The starting design was a nanobody modelled with all three CDRs against a MucBP domain-containing protein from Lactobacillaceae. All structures and binding effects described here came from computation, and none was measured.

Target sequence: MEKGSVDVIYVDEHGNVLPGGDLTVVKDNVPVGESYSTTQKDFAGYTFVRMGTGSADVSGKVTPGTQHVIYVYSKNLDPVPEIKRGTVTVVYVDE

Starting nanobody: QVQLQESGGGLVQAGGSLRLSCAASGSTFSIIDTDWDRQAPGKQRELVATINILGRTHYADSVKGRFTISRDNAKNTVYLQMNSLKPEDTAVYYCNAFALIGLGGFDRYWGQGTQVTVSS

The predicted pose of the binder on its target:
Amino acid sequence: MEKGSVDVIYVDEHGNVLPGGDLTVVKDNVPVGESYSTTQKDFAGYTFVRMGTGSADVSGKVTPGTQHVIYVYSKNLDPVPEIKRGTVTVVYVDE
Amino acid sequence: QVQLQESGGGLVQAGGSLRLSCAASGSTFSIIDTDWDRQAPGKQRELVATINILGRTHYADSVKGRFTISRDNAKNTVYLQMNSLKPEDTAVYYCNAFALIGLGGFDRYWGQGTQVTVSS
């Protein structure tokens, strides 16, 4: 019987795992074709922006091997008055 | 980039043992899992064993009880201990890892493969 697994992880845009977003097992070596689903989580100070490149669907059917569901978040930047006052204080683009 | 180098393949008699190694190098902060796959001539590639970042392991039914995957984090190396080898285990064995590529994305990296030949 062919088996598969599904896990989920929650990361920022740099690939850093968010606090409380550590890898979590969703389906552990179950028959291929079993349904799975994952949940988007809320992280204070972050906004969900996309699924990660290489991510499995947020829900679907288990396939052979391991599917990784990867939620990607961006750190919130509040629009603050100093941005308007200090173009110099407006962020340098960094990698 | 992650680079994976397999070693430990060779010719062995049925009933014998081999240990394959998969050494990872480069920027490898976030390897989510590492797999061993194999492909025999004229056959589809199949998953043999996997180990994830939590140390959880899974095996194909055809190798359960005979093969053990393990990891040495200090050496960034994953091993496949293959015992009680059978002629049907003959294949090219590929190490592969699902790892960070940046900007919140992950991809799968593959080694070049190492030949295992089990004679009867």
């Amino acid at each position: 019987m062919e088996k598969g697994s599904v896990d989920v992880i929650y990361v920022d845009e740099h690939g850093n795992v968010l606090p409380g977003g550590d890898l979590t097992v969703v389906k552990d070596n179950v028959p291929v074709g079993e349904s799975y689903s994952t949940t988007q989580k809320d992280f204070a100070g972050y906004t969900f922006v996309r699924m990660g490149t290489g991510s499995a669907d947020v829900s679907g059917k288990v396939t052979p091997g391991t599917q990784h569901v990867i939620y990607v978040y961006s750190k919130n930047l509040d629009p603050v008055p100093e941005i308007k006052r200090g173009t110099v204080t407006v962020v340098y683009v960094d990698e | 980039q992650v680079q994976l180098q397999e070693s430990g393949g060779g010719l062995v008699q049925a009933g014998g043992s081999l240990r394959l190694s998969c050494a990872a190098s480069g920027s490898t902060f976030s390897i989510i899992d590492t797999d061993w796959d194999r492909q025999a001539p004229g056959k589809q590639r199949e998953l043999v064993a996997t180990i994830n970042i939590l140390g959880r392991t899974h095996y194909a039914d055809s190798v359960k009880g005979r093969f053990t995957i393990s990891r040495d984090n200090a050496k960034n190396t994953v091993y496949l201990q293959m015992n009680s080898l059978k002629p049907e285990d003959t294949a090219v064995y590929y190490c592969n890892a699902f790892a960070l590529i940046g900007l919140g994305g992950f991809d799968r990296y593959w080694g070049q493969g190492t030949q295992v030949t089990v004679s009867s």

Residues are numbered sequentially along each chain, without an antibody numbering scheme. Target residues are called out as such, and all others belong to the nanobody.

In CDR1, I32 and D33 rested on target H68, with D33 also hydrogen bonding to it. In CDR2, I53 and L54 covered target L23, R56 lay against target V25 and formed a salt bridge with target D28, and H58 hydrogen bonded to target S5 and D28. Framework D61 reached the backbone of target M1. In CDR3, F98 lay across target G54, H68 and I70, L100 touched target G15, and F106 also met target I70. Main-chain hydrogen bonds tied L103 and G104 to target E13, and F106 to target T53.

Each step mutated the parent sequence, meaning the best design so far, and was compared with it.

## Step 1: F29S/H58N/L103G

With F29S/H58N/L103G, computed binding went down, and the parent sequence was kept. F29 had made no steady contact, H58 had engaged target S5, D28 and N29, and the L103 backbone had bonded to target E13 and R50. The mutant could not be placed reliably on the target. Glycine may have loosened CDR3, but the three effects could not be separated.

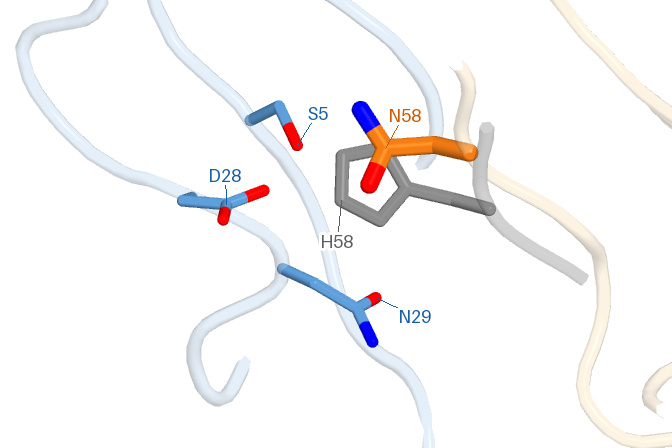
H58N is shown near target S5, D28 and N29, with the old side chain gray, the new one orange and target residues blue. In every panel, a dashed line is a polar contact in that particular model; the text follows the consensus of the predictions, so the two can differ.

## Step 2: I53R

I53R brought a large predicted gain and was carried forward. Isoleucine at this CDR2 position had only touched target L23. Arginine kept that contact and added a salt bridge to target D22. Its long aliphatic stem and charged tip probably suited a spot where a leucine adjoins an acid. I32 and N52 also settled against target L23, while H58 lost its bond to target S5 and F98 left target G54.

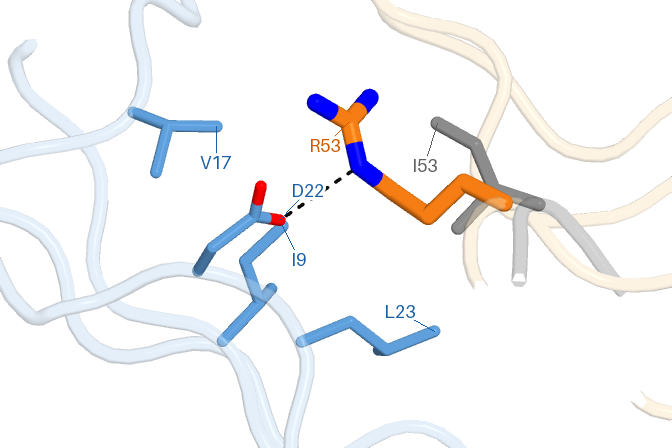
I53R is shown with target I9, V17, D22 and L23.

## Step 3: S30N

The S30N mutant was predicted to bind more tightly and became the parent sequence. Serine in CDR1 had no consistent partner, whereas asparagine hydrogen bonded to the backbone of target G15. The longer amide side chain probably bridged a gap that the hydroxyl could not. F98 also regained its contact with target G54.

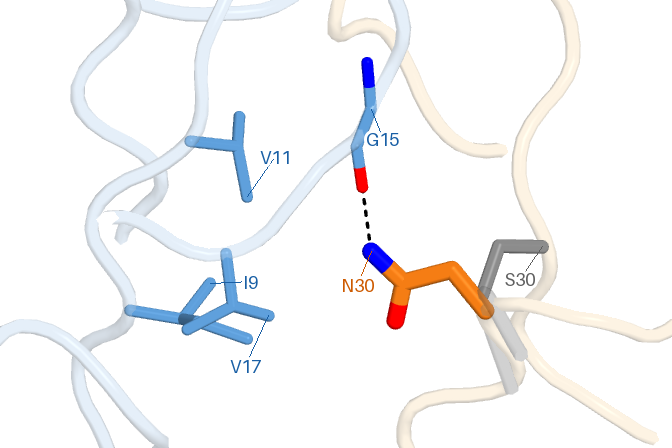
S30N is shown with target I9, V11, G15 and V17.

## Step 4: R53K/R56P/G105P

R53K/R56P/G105P caused a large predicted loss and was discarded. R53 and R56 had formed salt bridges with target D22 and D28, while G105 had only grazed target G52 and T53. No dependable binding mode emerged for the mutant. Proline removed the charge at 56 and may have distorted either loop, so this step said little about lysine at 53.

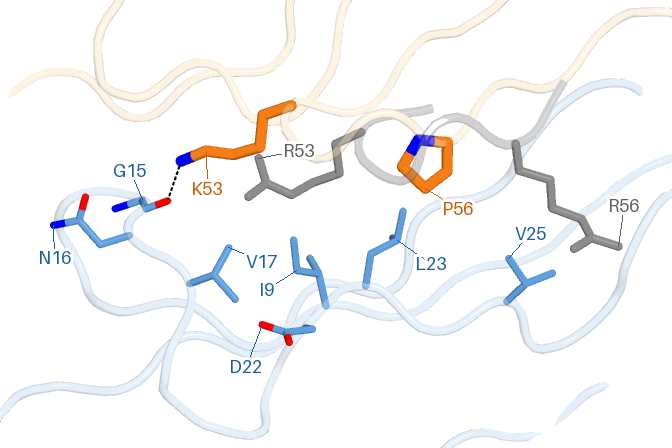
R53K and R56P are shown with target I9, G15, N16, V17, D22, L23 and V25.

## Step 5: H58N

On its own, H58N left computed binding about the same and was not adopted. Asparagine stayed against target N29 but lacked the hydrogen bond histidine had made to target D28. That bond apparently contributed little, and the result suggested that the loss in step 1 had involved the other mutations.

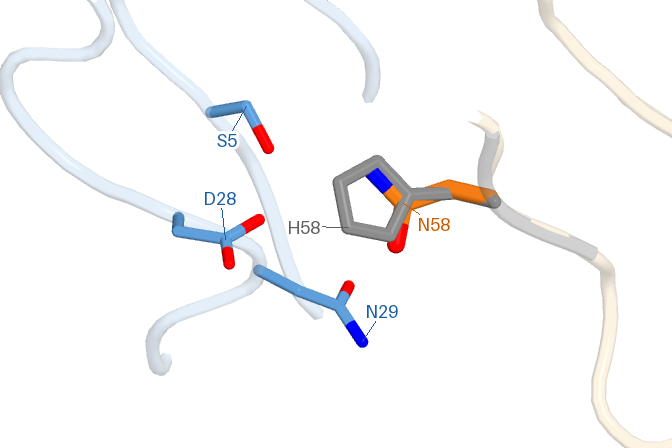
H58N is shown with target S5, D28 and N29.

## Step 6: L100F

L100F in CDR3 was predicted to be harmful, so leucine stayed. Leucine had touched target G15, and the phenyl ring reached target H14 as well. Elsewhere, F29 met target N16 and R56 met target V25. These added contacts did not explain the loss, although a rigid ring may have fitted this target loop less comfortably.

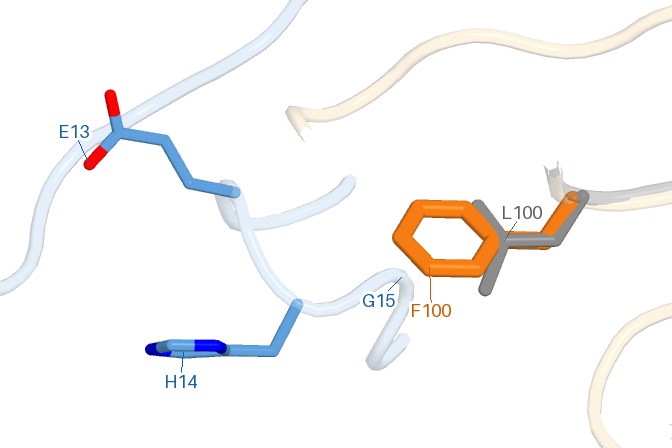
L100F is shown with target E13, H14 and G15.

## Step 7: F106W

F106W sent computed binding sharply down and was dropped. Like phenylalanine, tryptophan lay on target I70 and made the backbone bond to target T53. It also extended to target V11, while F98 lost contact with target G54. The larger ring may have disturbed the neighboring CDR3 packing.

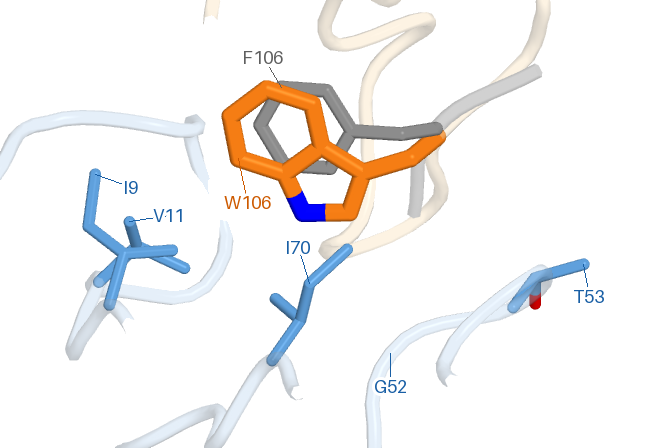
F106W is shown with target I9, V11, G52, T53 and I70.

## Step 8: L103N

L103N was predicted to bind far more weakly, and the parent sequence stood. The backbone at 103 kept its hydrogen bond to target R50 but lost the one to target E13. I32 also came off target I9, and F98 off target G54. Although leucine had interacted through its main chain, its side chain may have helped hold CDR3 in the shape those bonds required.

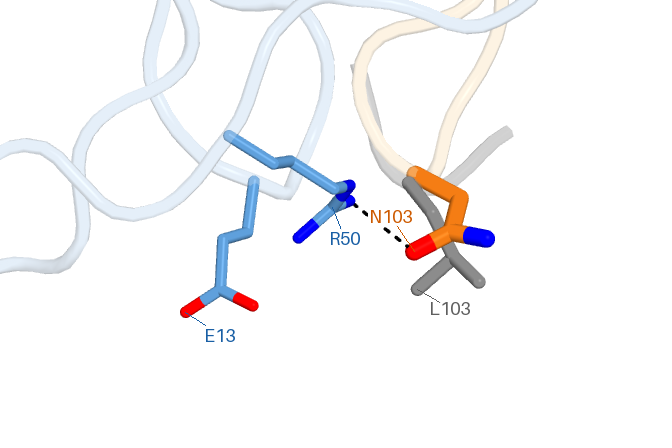
L103N is shown with target E13 and R50.

## Step 9: L54I

Computed binding went up with L54I, which joined the parent sequence. Both isomers sat against target L23, so the contacts offered no clear explanation. The beta-branched isoleucine may have fitted slightly differently or steadied CDR2.

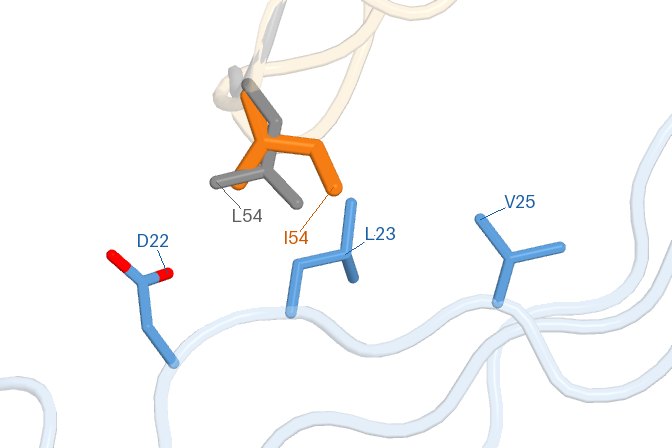
L54I is shown with target D22, L23 and V25.

## Step 10: F106W

Tried on the updated parent sequence, F106W gave a predicted loss and was again rejected. Tryptophan kept phenylalanine's contacts with target T53 and I70 and added target V11 and G52. However, F98 left target G54, L100 left target G15, and L103 lost its backbone bond to target E13. As in step 7, extra bulk here seemed to unsettle other parts of CDR3.

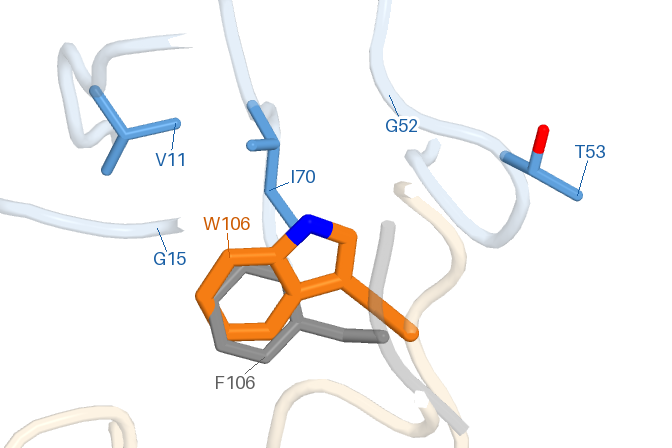
F106W is shown with target V11, G15, G52, T53 and I70.

## Step 11: H58N

H58N was predicted to be harmless in this background too, but offered no advantage and was not kept. This time asparagine reproduced both histidine's hydrogen bond to target D28 and its contact with target N29. An amide can donate a hydrogen bond much as an imidazole does, yet the outcome was similar with or without that bond.

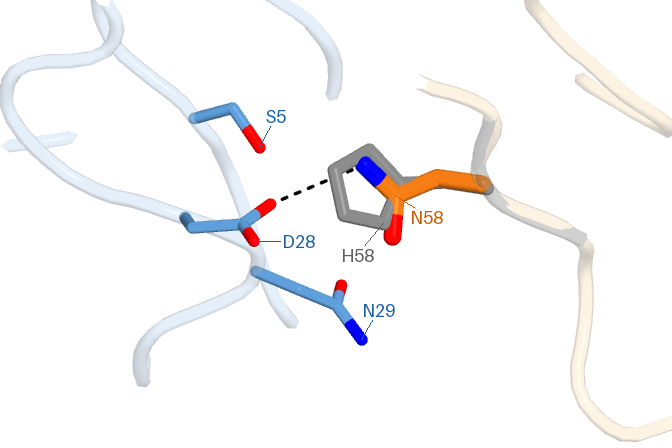
H58N is shown with target S5, D28 and N29.

## Step 12: H58Q

H58Q made little difference to computed binding, so histidine remained. Glutamine gave up target D28 and N29 and hydrogen bonded to target S5 instead. Position 58 thus appeared to tolerate several polar side chains without depending on any one partner.

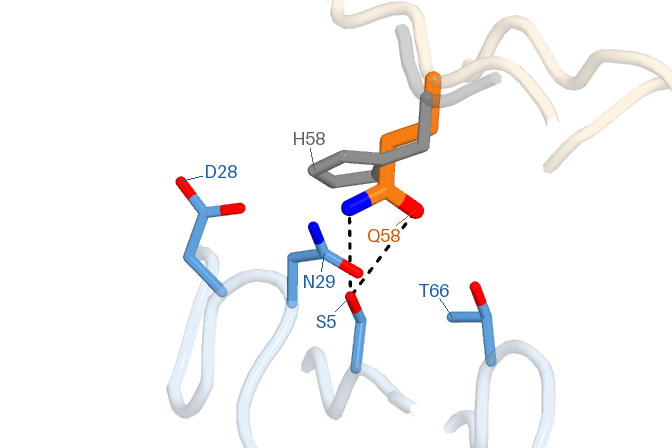
H58Q is shown with target S5, D28, N29 and T66.

## Step 13: I32L/R56K/H58N

Together, I32L/R56K/H58N were predicted to be helpful, and all three were carried forward. L32 kept isoleucine's contacts with target I9, H68 and I70 but no longer touched target L23. K56 preserved the salt bridge to target D28, and N58 preserved the contacts with target D28 and N29. F98 came off target I70.

The contacts did not account for the gain. Since H58N alone had been neutral, I32L or R56K seemed the likelier source, but neither was tested separately.

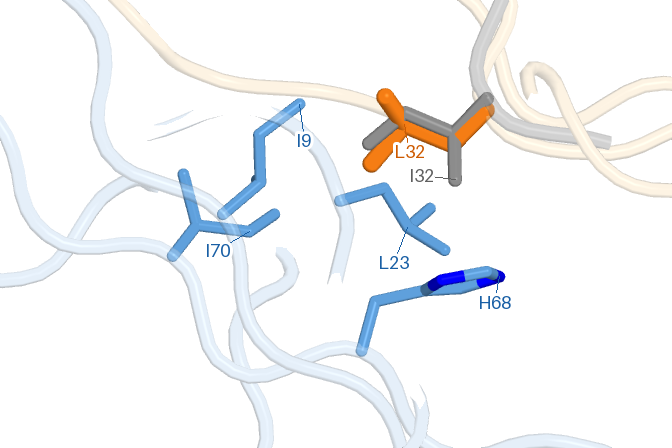
I32L is shown with target I9, L23, H68 and I70.

## Step 14: I54T

Computed binding was essentially unchanged by I54T, and isoleucine was retained. Isoleucine had leaned on target L23, whereas threonine only brushed target D22 and L23. Close hydrophobic contact therefore seemed dispensable here. Threonine and isoleucine are both beta-branched, which would fit the idea from step 9 that shape mattered at this position.

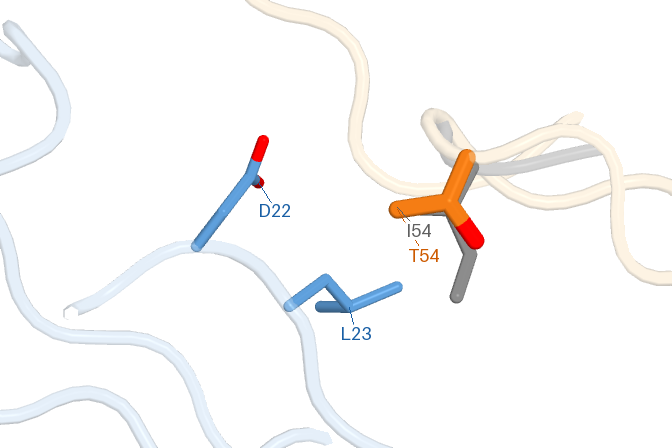
I54T is shown with target D22 and L23.

## Step 15: L100Y/G105I/F106S

The L100Y/G105I/F106S mutant was predicted to bind much more weakly and was set aside. In the parent sequence, L100 had touched target G15, G105 had skimmed target G52 and T53, and F106 had engaged target T53 and I70. The mutant had no convincing placement. Lost aromatic packing at 106 and added bulk at 100 and 105 were all plausible causes.

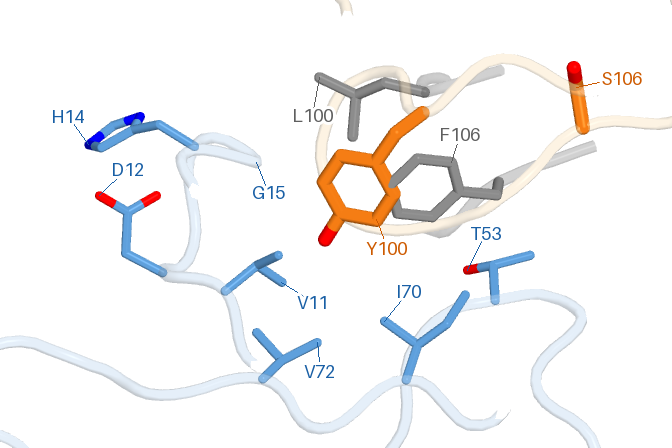
L100Y and F106S are shown with target V11, D12, H14, G15, T53, I70 and V72.

## Step 16: R53G/K56N/F106L

Computed binding fell steeply with R53G/K56N/F106L, and the parent sequence was kept. The mutations removed the positive charges that had paired with target D22 and D28, along with the ring that had covered target I70. The resulting complex was too uncertain to assign contacts, and no single mutation could be blamed.

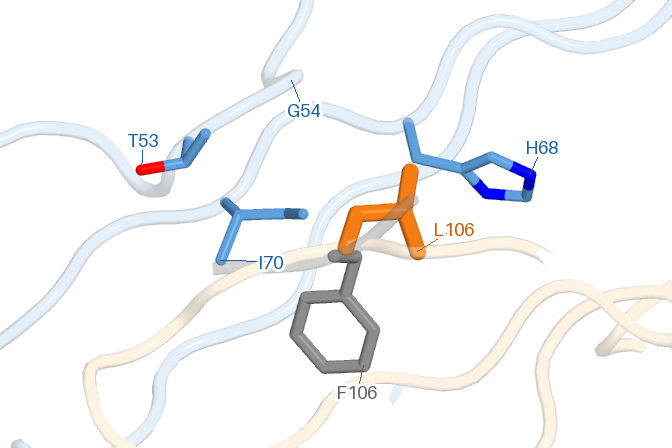
F106L is shown with target T53, G54, H68 and I70.

## What the predictions favored

The best design came from step 13 and carried S30N/I32L/I53R/L54I/R56K/H58N. It was predicted to bind far more tightly than the starting design, with a confidently modelled interface.

Final nanobody: QVQLQESGGGLVQAGGSLRLSCAASGSTFNILDTDWDRQAPGKQRELVATINRIGKTNYADSVKGRFTISRDNAKNTVYLQMNSLKPEDTAVYYCNAFALIGLGGFDRYWGQGTQVTVSS

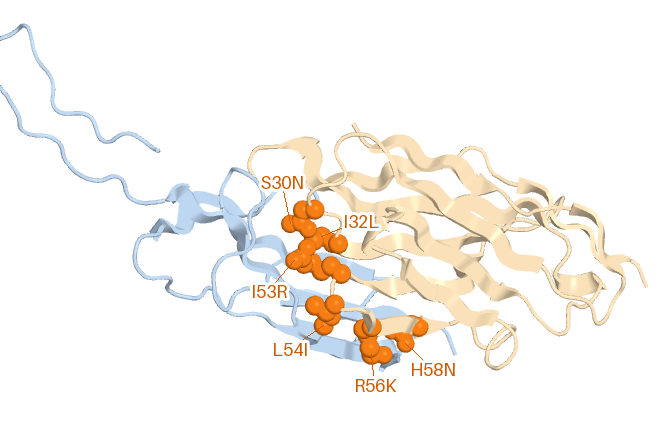
The final complex is shown with the target pale blue, the nanobody pale orange and side chains that differ from the start as orange spheres.

The predictions most clearly favored arginine at 53, pairing with target D22 while lying against target L23. They also favored asparagine at 30 for the backbone of target G15, and a beta-branched residue at 54. A positive charge at 56 faced target D28 in every improved design, though its contribution was never isolated. Position 58 accepted histidine, asparagine or glutamine.

On the target strands carrying I9, H68 and I70, the best model placed aliphatic L32, hydrogen-bonding D33 and the rings of F98 and F106. CDR3 did best with its original sequence, including leucines at 100 and 103 and the backbone bonds to target E13, R50 and T53. The predictions argued against larger aromatics at 100 or 106 and asparagine at 103. Less specifically, they disfavored combinations that removed CDR2's positive charges or put proline or glycine into the binding loops.